Reshaping a nanobody against Evasin P1183

The binder covers a largely hydrophobic patch of Evasin P1183, from the tick Amblyomma triste, where strands, loops and a helix meet. The binder is a nanobody, and residues are numbered sequentially along each chain, without an antibody scheme.

Target: EAPKDDFEYDGGCPFVVLDNGTHVKPAGCSHLCNGAPETLDNIECYNVTEEVAKRMTPGIPYACWLGWCSKGECKRDNRTEVCYRGSEEE

Starting nanobody: QLQLVESGGGLVQAGGSLRLSCTASGSADLMGWFRQGPGKEREFVAVILVDNGRTYYVDSVKGRFTISRDNAKNTLYLQMNSLKSEDTAVYYCAALDALDDAWERYWGKGTRVTVSS

Co-folded model of the target and the binder:
């Protein structure tokens, strides 16, 4: 049997995350999961849509706007850092 | 349209040094150098965040290559020391706006670096 993934047993959907080399942060603060909105609050985020994040080439450095989640919105705060789209594989 | 023009490539002996330059017609949020060796994918080498000057390097060049920028001349540099044969590649200057719905990435035409043993 293949190793179990969180996705097989979770009722919710994972947020797309981007990596700054030491930490991961969500791309945006809101998405639809099975047609229902899921939101994040009071967490540091990248001010970028999941659609844009999915177009990033894995392993390539990008300039990424930072912000804080507030009621499902990533409120940009004019900071940038380099972030990476992680590979789905090791 | 942001234009990038590289120079400084050439043939150099292993262990030697070379300095690449890239003159830009404007600025972007992230600037850097990528390279493509024979039969390989283009890979990142070094980048610099324009706003704060923070630099990032691929592991294989750490301690040997130094990226820097002259704001007055709008020129990006890559100082390459202790060159190895595996550094042979076409080196591209790149500029990227911070990610948003319509971000753009700009490339120069490249400058060839050949490291002989």
């Amino acid at each position: 049997e293949a190793p179990k993934d969180d996705f097989e047993y979770d009722g919710g959907c994972p947020f797309v995350v981007l990596d700054n080399g030491t930490h991961v942060k969500p791309a945006g603060c809101s998405h639809l999961c099975n047609g229902a909105p899921e939101t994040l609050d009071n967490i540091e985020c990248y001010n970028v849509t999941e659609e844009v994040a999915k177009r990033m080439t894995p392993g390539i450095p990008y300039a990424c706007w930072l912000g804080w989640c507030s009621k499902g919105e990533c409120k940009r705060d004019n900071r940038t850092e380099v972030c990476y789209r992680g590979s789905e594989e090791e | 349209q942001l234009q990038l023009v590289e120079s400084g490539g050439g043939l150099v002996q292993a262990g030697g040094s070379l300095r690449l330059s890239c003159t830009a017609s404007g600025s972007a949020d992230l600037m850097g150098w990528f390279r493509q060796g024979p039969g390989k994918e283009r890979e990142f080498v070094a980048v610099i965040l324009v706003d704060n000057g923070r630099t990032y390097y691929v592991d294989s060049v750490k301690g040997r290559f130094t990226i820097s920028r002259d704001n007055a001349k709008n020129t990006l540099y890559l100082q390459m020391n202790s060159l190895k044969s595996e550094d042979t590649a076409v080196y591209y200057c790149a500029a990227l706006d911070a990610l948003d719905d319509a971000w753009e990435r700009y490339w120069g035409k490249g400058t060839r670096v050949t490291v002989s043993s």

Every structure here is predicted, and every binding outcome is inferred from those predictions without any measurement. Each trial is compared with the reference, the best design so far.

Q: What do D29->I, Y56->F and R105->L do to the starting nanobody?

A: They make it far less likely to bind, by the model, and are dropped. In the reference, binder D29 grazes target A63, binder Y56 rests on target V82, and binder R105 hydrogen-bonds to target Y62. Each swap removes a polar group, but the variant cannot be placed reliably, so its contacts offer no explanation.

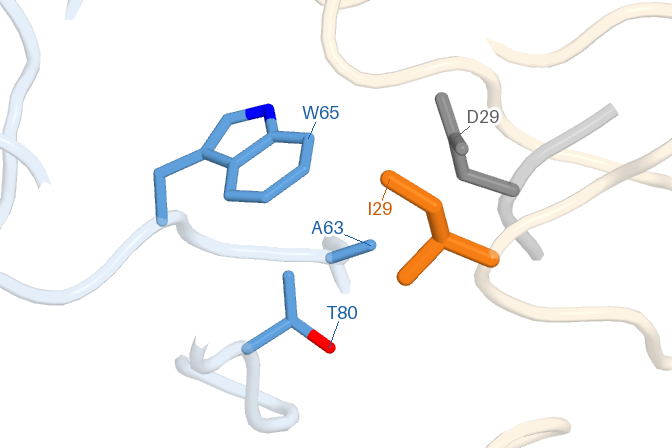
Binder D29->I near target A63, W65 and T80, with the old side chain gray, the new one orange and target residues blue. Each close-up shows one of several predicted models, with close polar atoms joined by dashes; the description keeps to bonds found in a majority of the models.

Q: How do L49->N, L99->V and W103->Y fare?

A: The set is predicted to be harmful, so the reference stands. Binder N49 only brushes target E81 and V82, where leucine sat snugly. Binder V99 trades target V52 and M56 for V48, while binder Y103 keeps target Y62 but leaves the helix residues V52 and R55. Thinner hydrophobic coverage may be the cost.

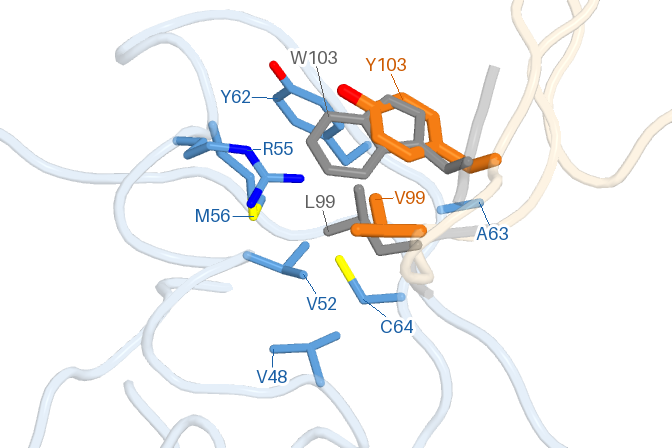
Binder L99->V and W103->Y near target V48, V52, R55, M56 and Y62.

Q: What about D51->S, D100->P and W103->M?

A: This design is more likely to bind, by the model, and becomes the reference. Binder S51 gains a hydrogen bond to target T80, and binder P100 settles against target V48, whereas both aspartates made little contact. Binder M103 keeps the target helix, exchanging target Y62 for M56. Any of these swaps could contribute.

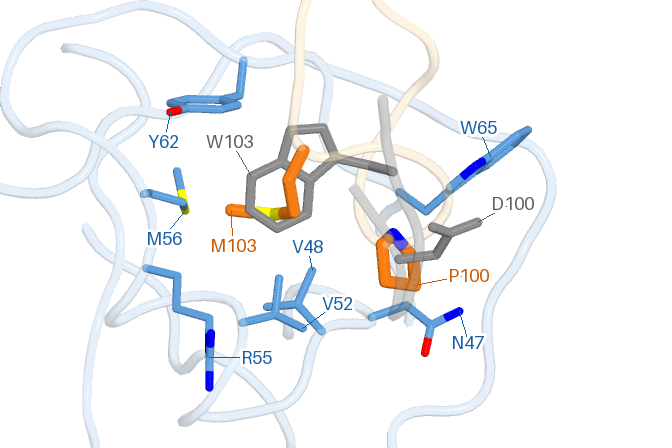
Binder W103->M and D100->P near target V48, V52, R55, M56 and Y62.

Q: What happens with Y56->I alone?

A: The swap is predicted to be helpful and is carried forward. Isoleucine meets target V82 as tyrosine did, and may fit that aliphatic strand residue better. Elsewhere, binder L49 regains target V82, and binder A98 and L99 reach target C64.

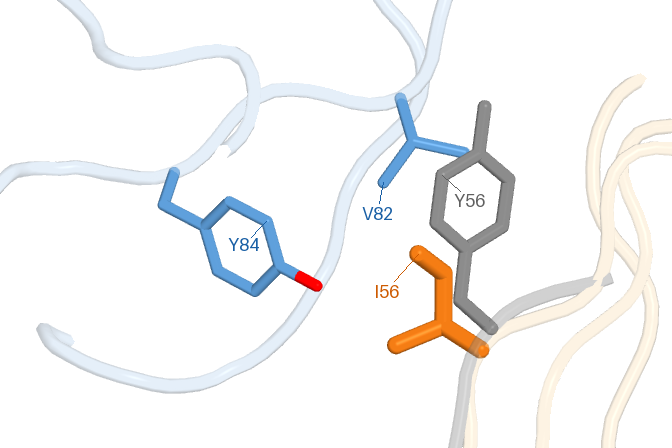
Binder Y56->I beside target V82 and Y84.

Q: How do V47->M, L99->M and M103->I compare?

A: They are predicted to be very harmful and are discarded. Binder M47 still meets target P61, and binder I103 adds target Y62. Binder M99, however, loses target V52 and a backbone hydrogen bond with target W65, and binder S51 loses its bond to target T80. All the side chains remain hydrophobic, which suggests that shape matters.

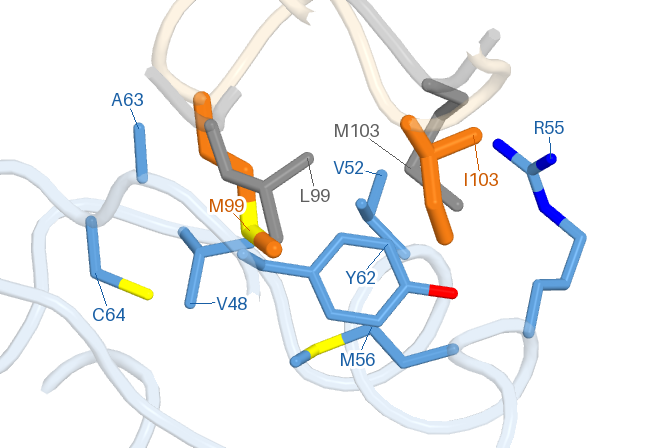
Binder L99->M and M103->I near target V48, V52, M56 and Y62.

Q: What follows from L96->N, L99->S and M103->F?

A: By the model, binding becomes less likely, and the reference stays. Binder N96 loosens from target Y62, and binder S99 gives up leucine's nonpolar contacts and backbone bonds to target A63 and W65. Binder F103 reaches target V48 and Y62 but leaves R55. Small polar replacements plausibly cover this greasy surface poorly, though phenylalanine may share the blame.

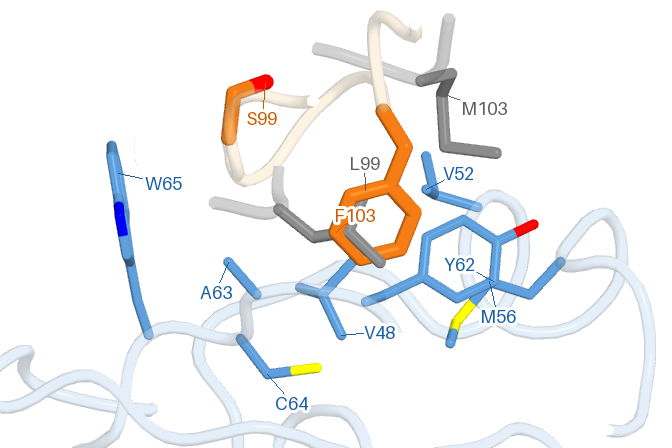
Binder L99->S and M103->F near target V52, M56, Y62, A63 and W65.

Q: What does A102->D do?

A: It is predicted to be harmless, with no clear gain, and is not kept. Neither alanine nor aspartate contacts the target steadily, which may explain why a charge is tolerated here.

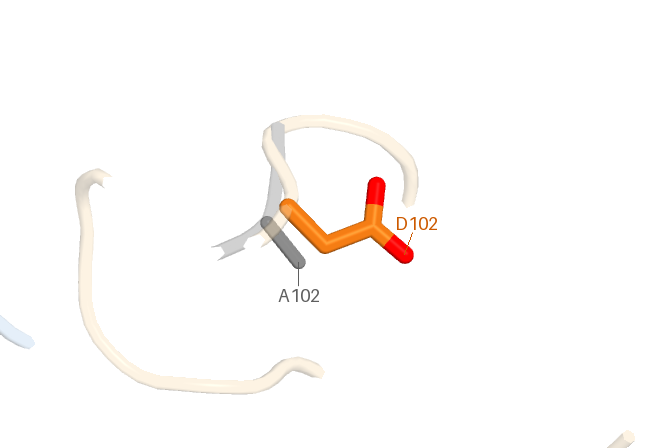
Binder A102->D, with no target residue close enough to draw.

Q: And R54->F, P100->H and M103->W?

A: Together they are predicted to be harmful, leaving the reference unchanged. Binder F54 makes firmer contact with target V82 than arginine did, but binder H100 shifts from target V48 to W65. Binder W103 merely skims target V52 and Y62, so losing methionine's fit against the helix may outweigh the gain.

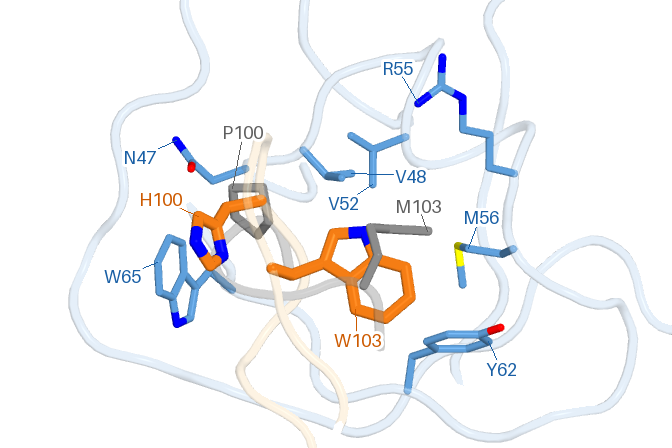
Binder P100->H and M103->W near target V48, V52, Y62 and W65.

Q: How does R54->N fare?

A: The design is about as likely to bind, by the model, and arginine stays. Both side chains only graze target V82, consistent with a position on the rim of the interface.

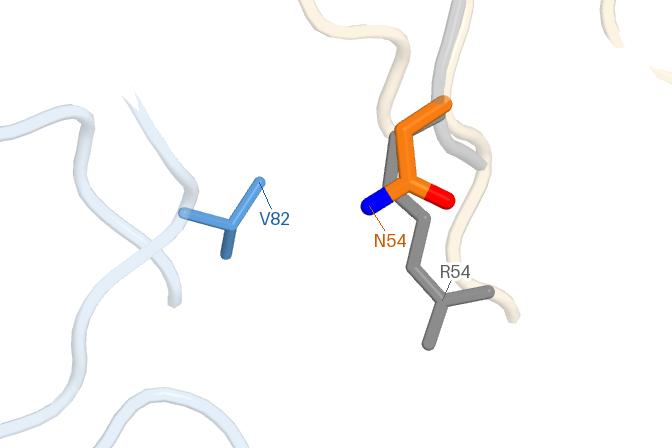
Binder R54->N beside target V82.

Q: What comes of I56->Y, D97->I and A102->D?

A: The combination is predicted to be helpful and becomes the reference. Binder Y56 keeps the contact with target V82, position 97 still has no steady partner, and binder D102 just brushes target V52. Elsewhere, binder D29 and L96 gain target W65 and A63, respectively, and binder A98 exchanges packing against target W65 for a backbone hydrogen bond. The benefit may be indirect, and no swap can be credited alone, especially since isoleucine beat tyrosine at position 56 earlier.

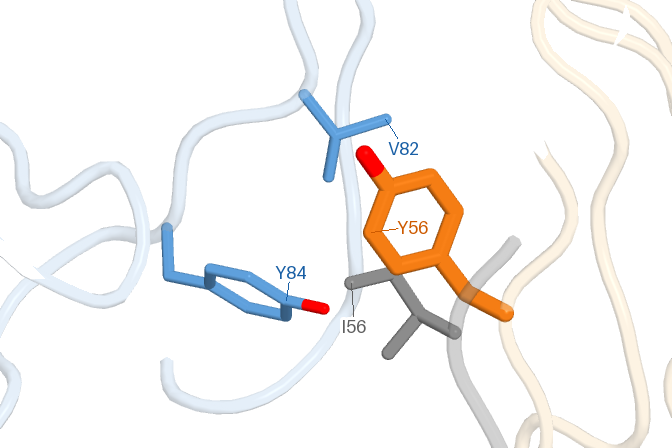
Binder I56->Y beside target V82 and Y84.

Q: What is the effect of M103->V?

A: The nanobody is far less likely to bind, by the model, so methionine stays. In this reference, binder M103 lies against target V48, V52, Y62 and C64. Valine keeps target V52 and Y62 but trades V48 and C64 for R55 and M56. Its short, branched side chain probably lacks the reach.

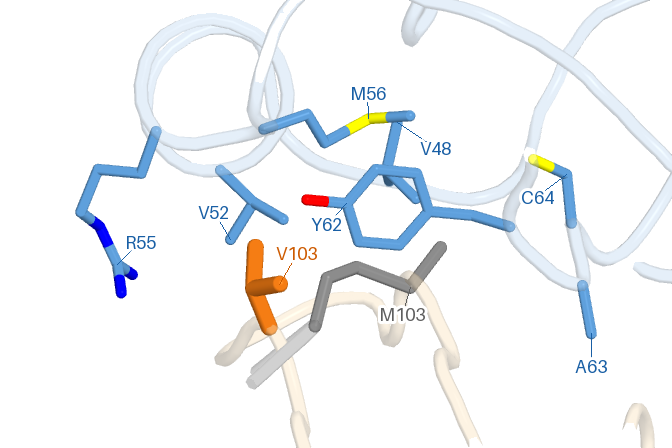
Binder M103->V near target V48, V52, R55, M56, Y62 and C64.

Q: What about M103->Q?

A: Glutamine is predicted to be harmful and is not adopted. It adds a hydrogen bond to the backbone of target A63 and touches M56, yet loses V48 and C64. Its length resembles methionine's, so the polar tip is a likely mismatch for this nonpolar site.

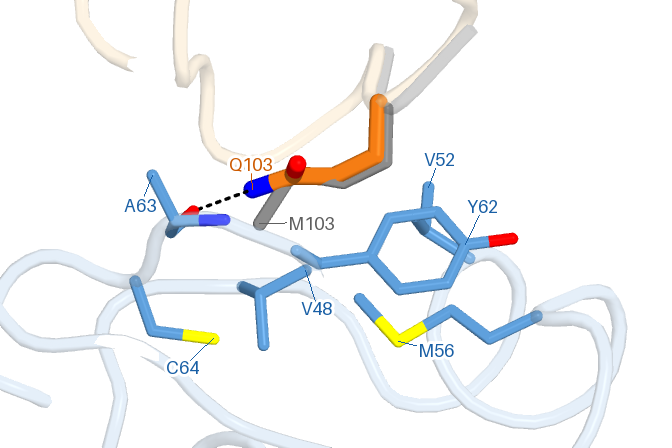
Binder M103->Q near target V48, M56, A63 and C64.

Q: How does A98->S compare?

A: This swap is predicted to be harmless, and the reference keeps alanine. Binder A98 rests against target A63 and has a backbone hydrogen bond to target W65. Serine instead bonds to the backbone of target A63, apparently an even exchange.

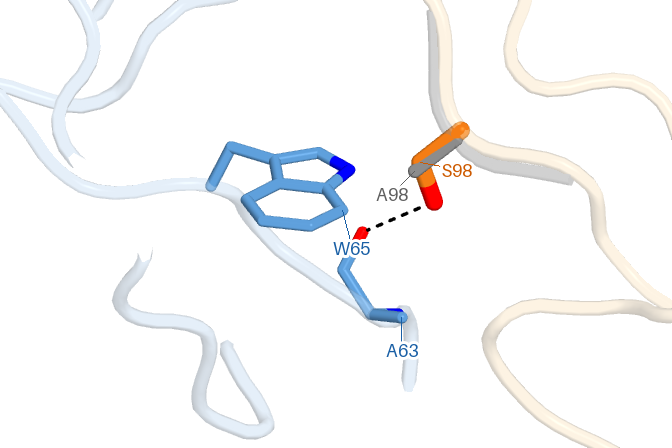
Binder A98->S beside target A63 and W65.

Q: What happens with M103->F?

A: By the model, the variant is less likely to bind, and it is set aside. Phenylalanine keeps target V48, V52 and Y62 but exchanges C64 for M56. Binder L49 also loses target V82, and binder S51 its bond to target T80, suggesting that the rigid ring shifts how the nanobody sits.

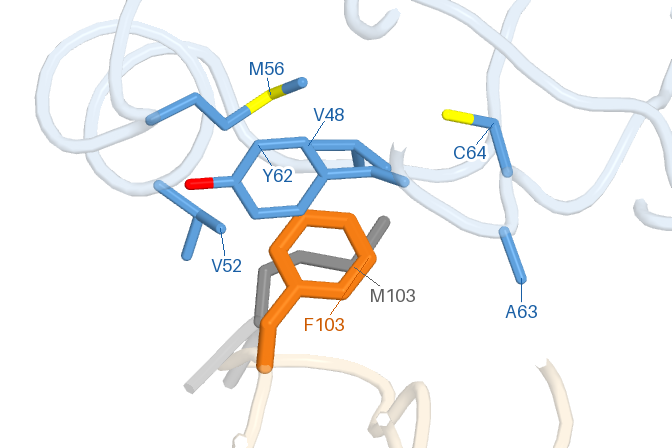
Binder M103->F near target V48, V52, M56, Y62 and C64.

The best design overall carries D51->S, D97->I, D100->P, A102->D and W103->M, with Y56 restored. By the model, it is far more likely to bind than the start, and its predicted interface is confident.

Final nanobody: QLQLVESGGGLVQAGGSLRLSCTASGSADLMGWFRQGPGKEREFVAVILVSNGRTYYVDSVKGRFTISRDNAKNTLYLQMNSLKSEDTAVYYCAALIALPDDMERYWGKGTRVTVSS

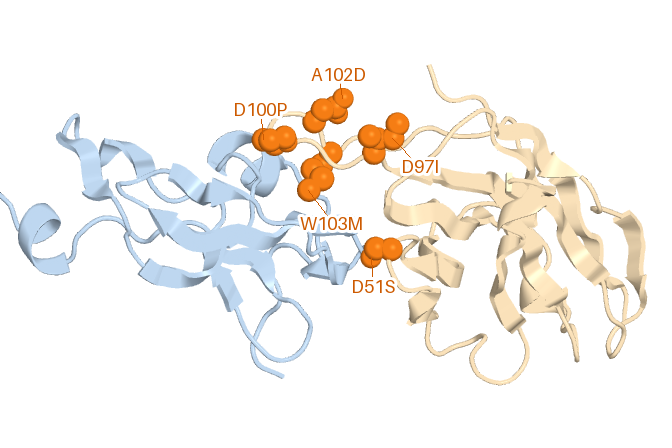
The final complex, with the target pale blue, the binder pale orange and side chains that differ from the start as orange spheres.

So what does this target want? The predictions favor hydrophobic cover across its loop and strands: binder F34, F44 and V47 over target I60 and P61, binder L30 and L96 on target Y62, and binder L49 with tyrosine or isoleucine at 56 on target V82. Hydrogen bonds accompany that cover, from binder S51 to target T80, binder R105 to the backbone of target P61, and the backbones of binder A98 and P100 to target W65 and T49. Binder positions 54, 98 and 102 tolerate the polar swaps tried singly.

The clearest predicted preference is for methionine at binder position 103, flexible and nonpolar among target V48, V52, Y62 and C64. The predictions favor avoiding short branched, polar or aromatic replacements there. Less firmly, because those swaps came in groups, they also favor keeping leucine over small polar residues at binder positions 49, 96 and 99.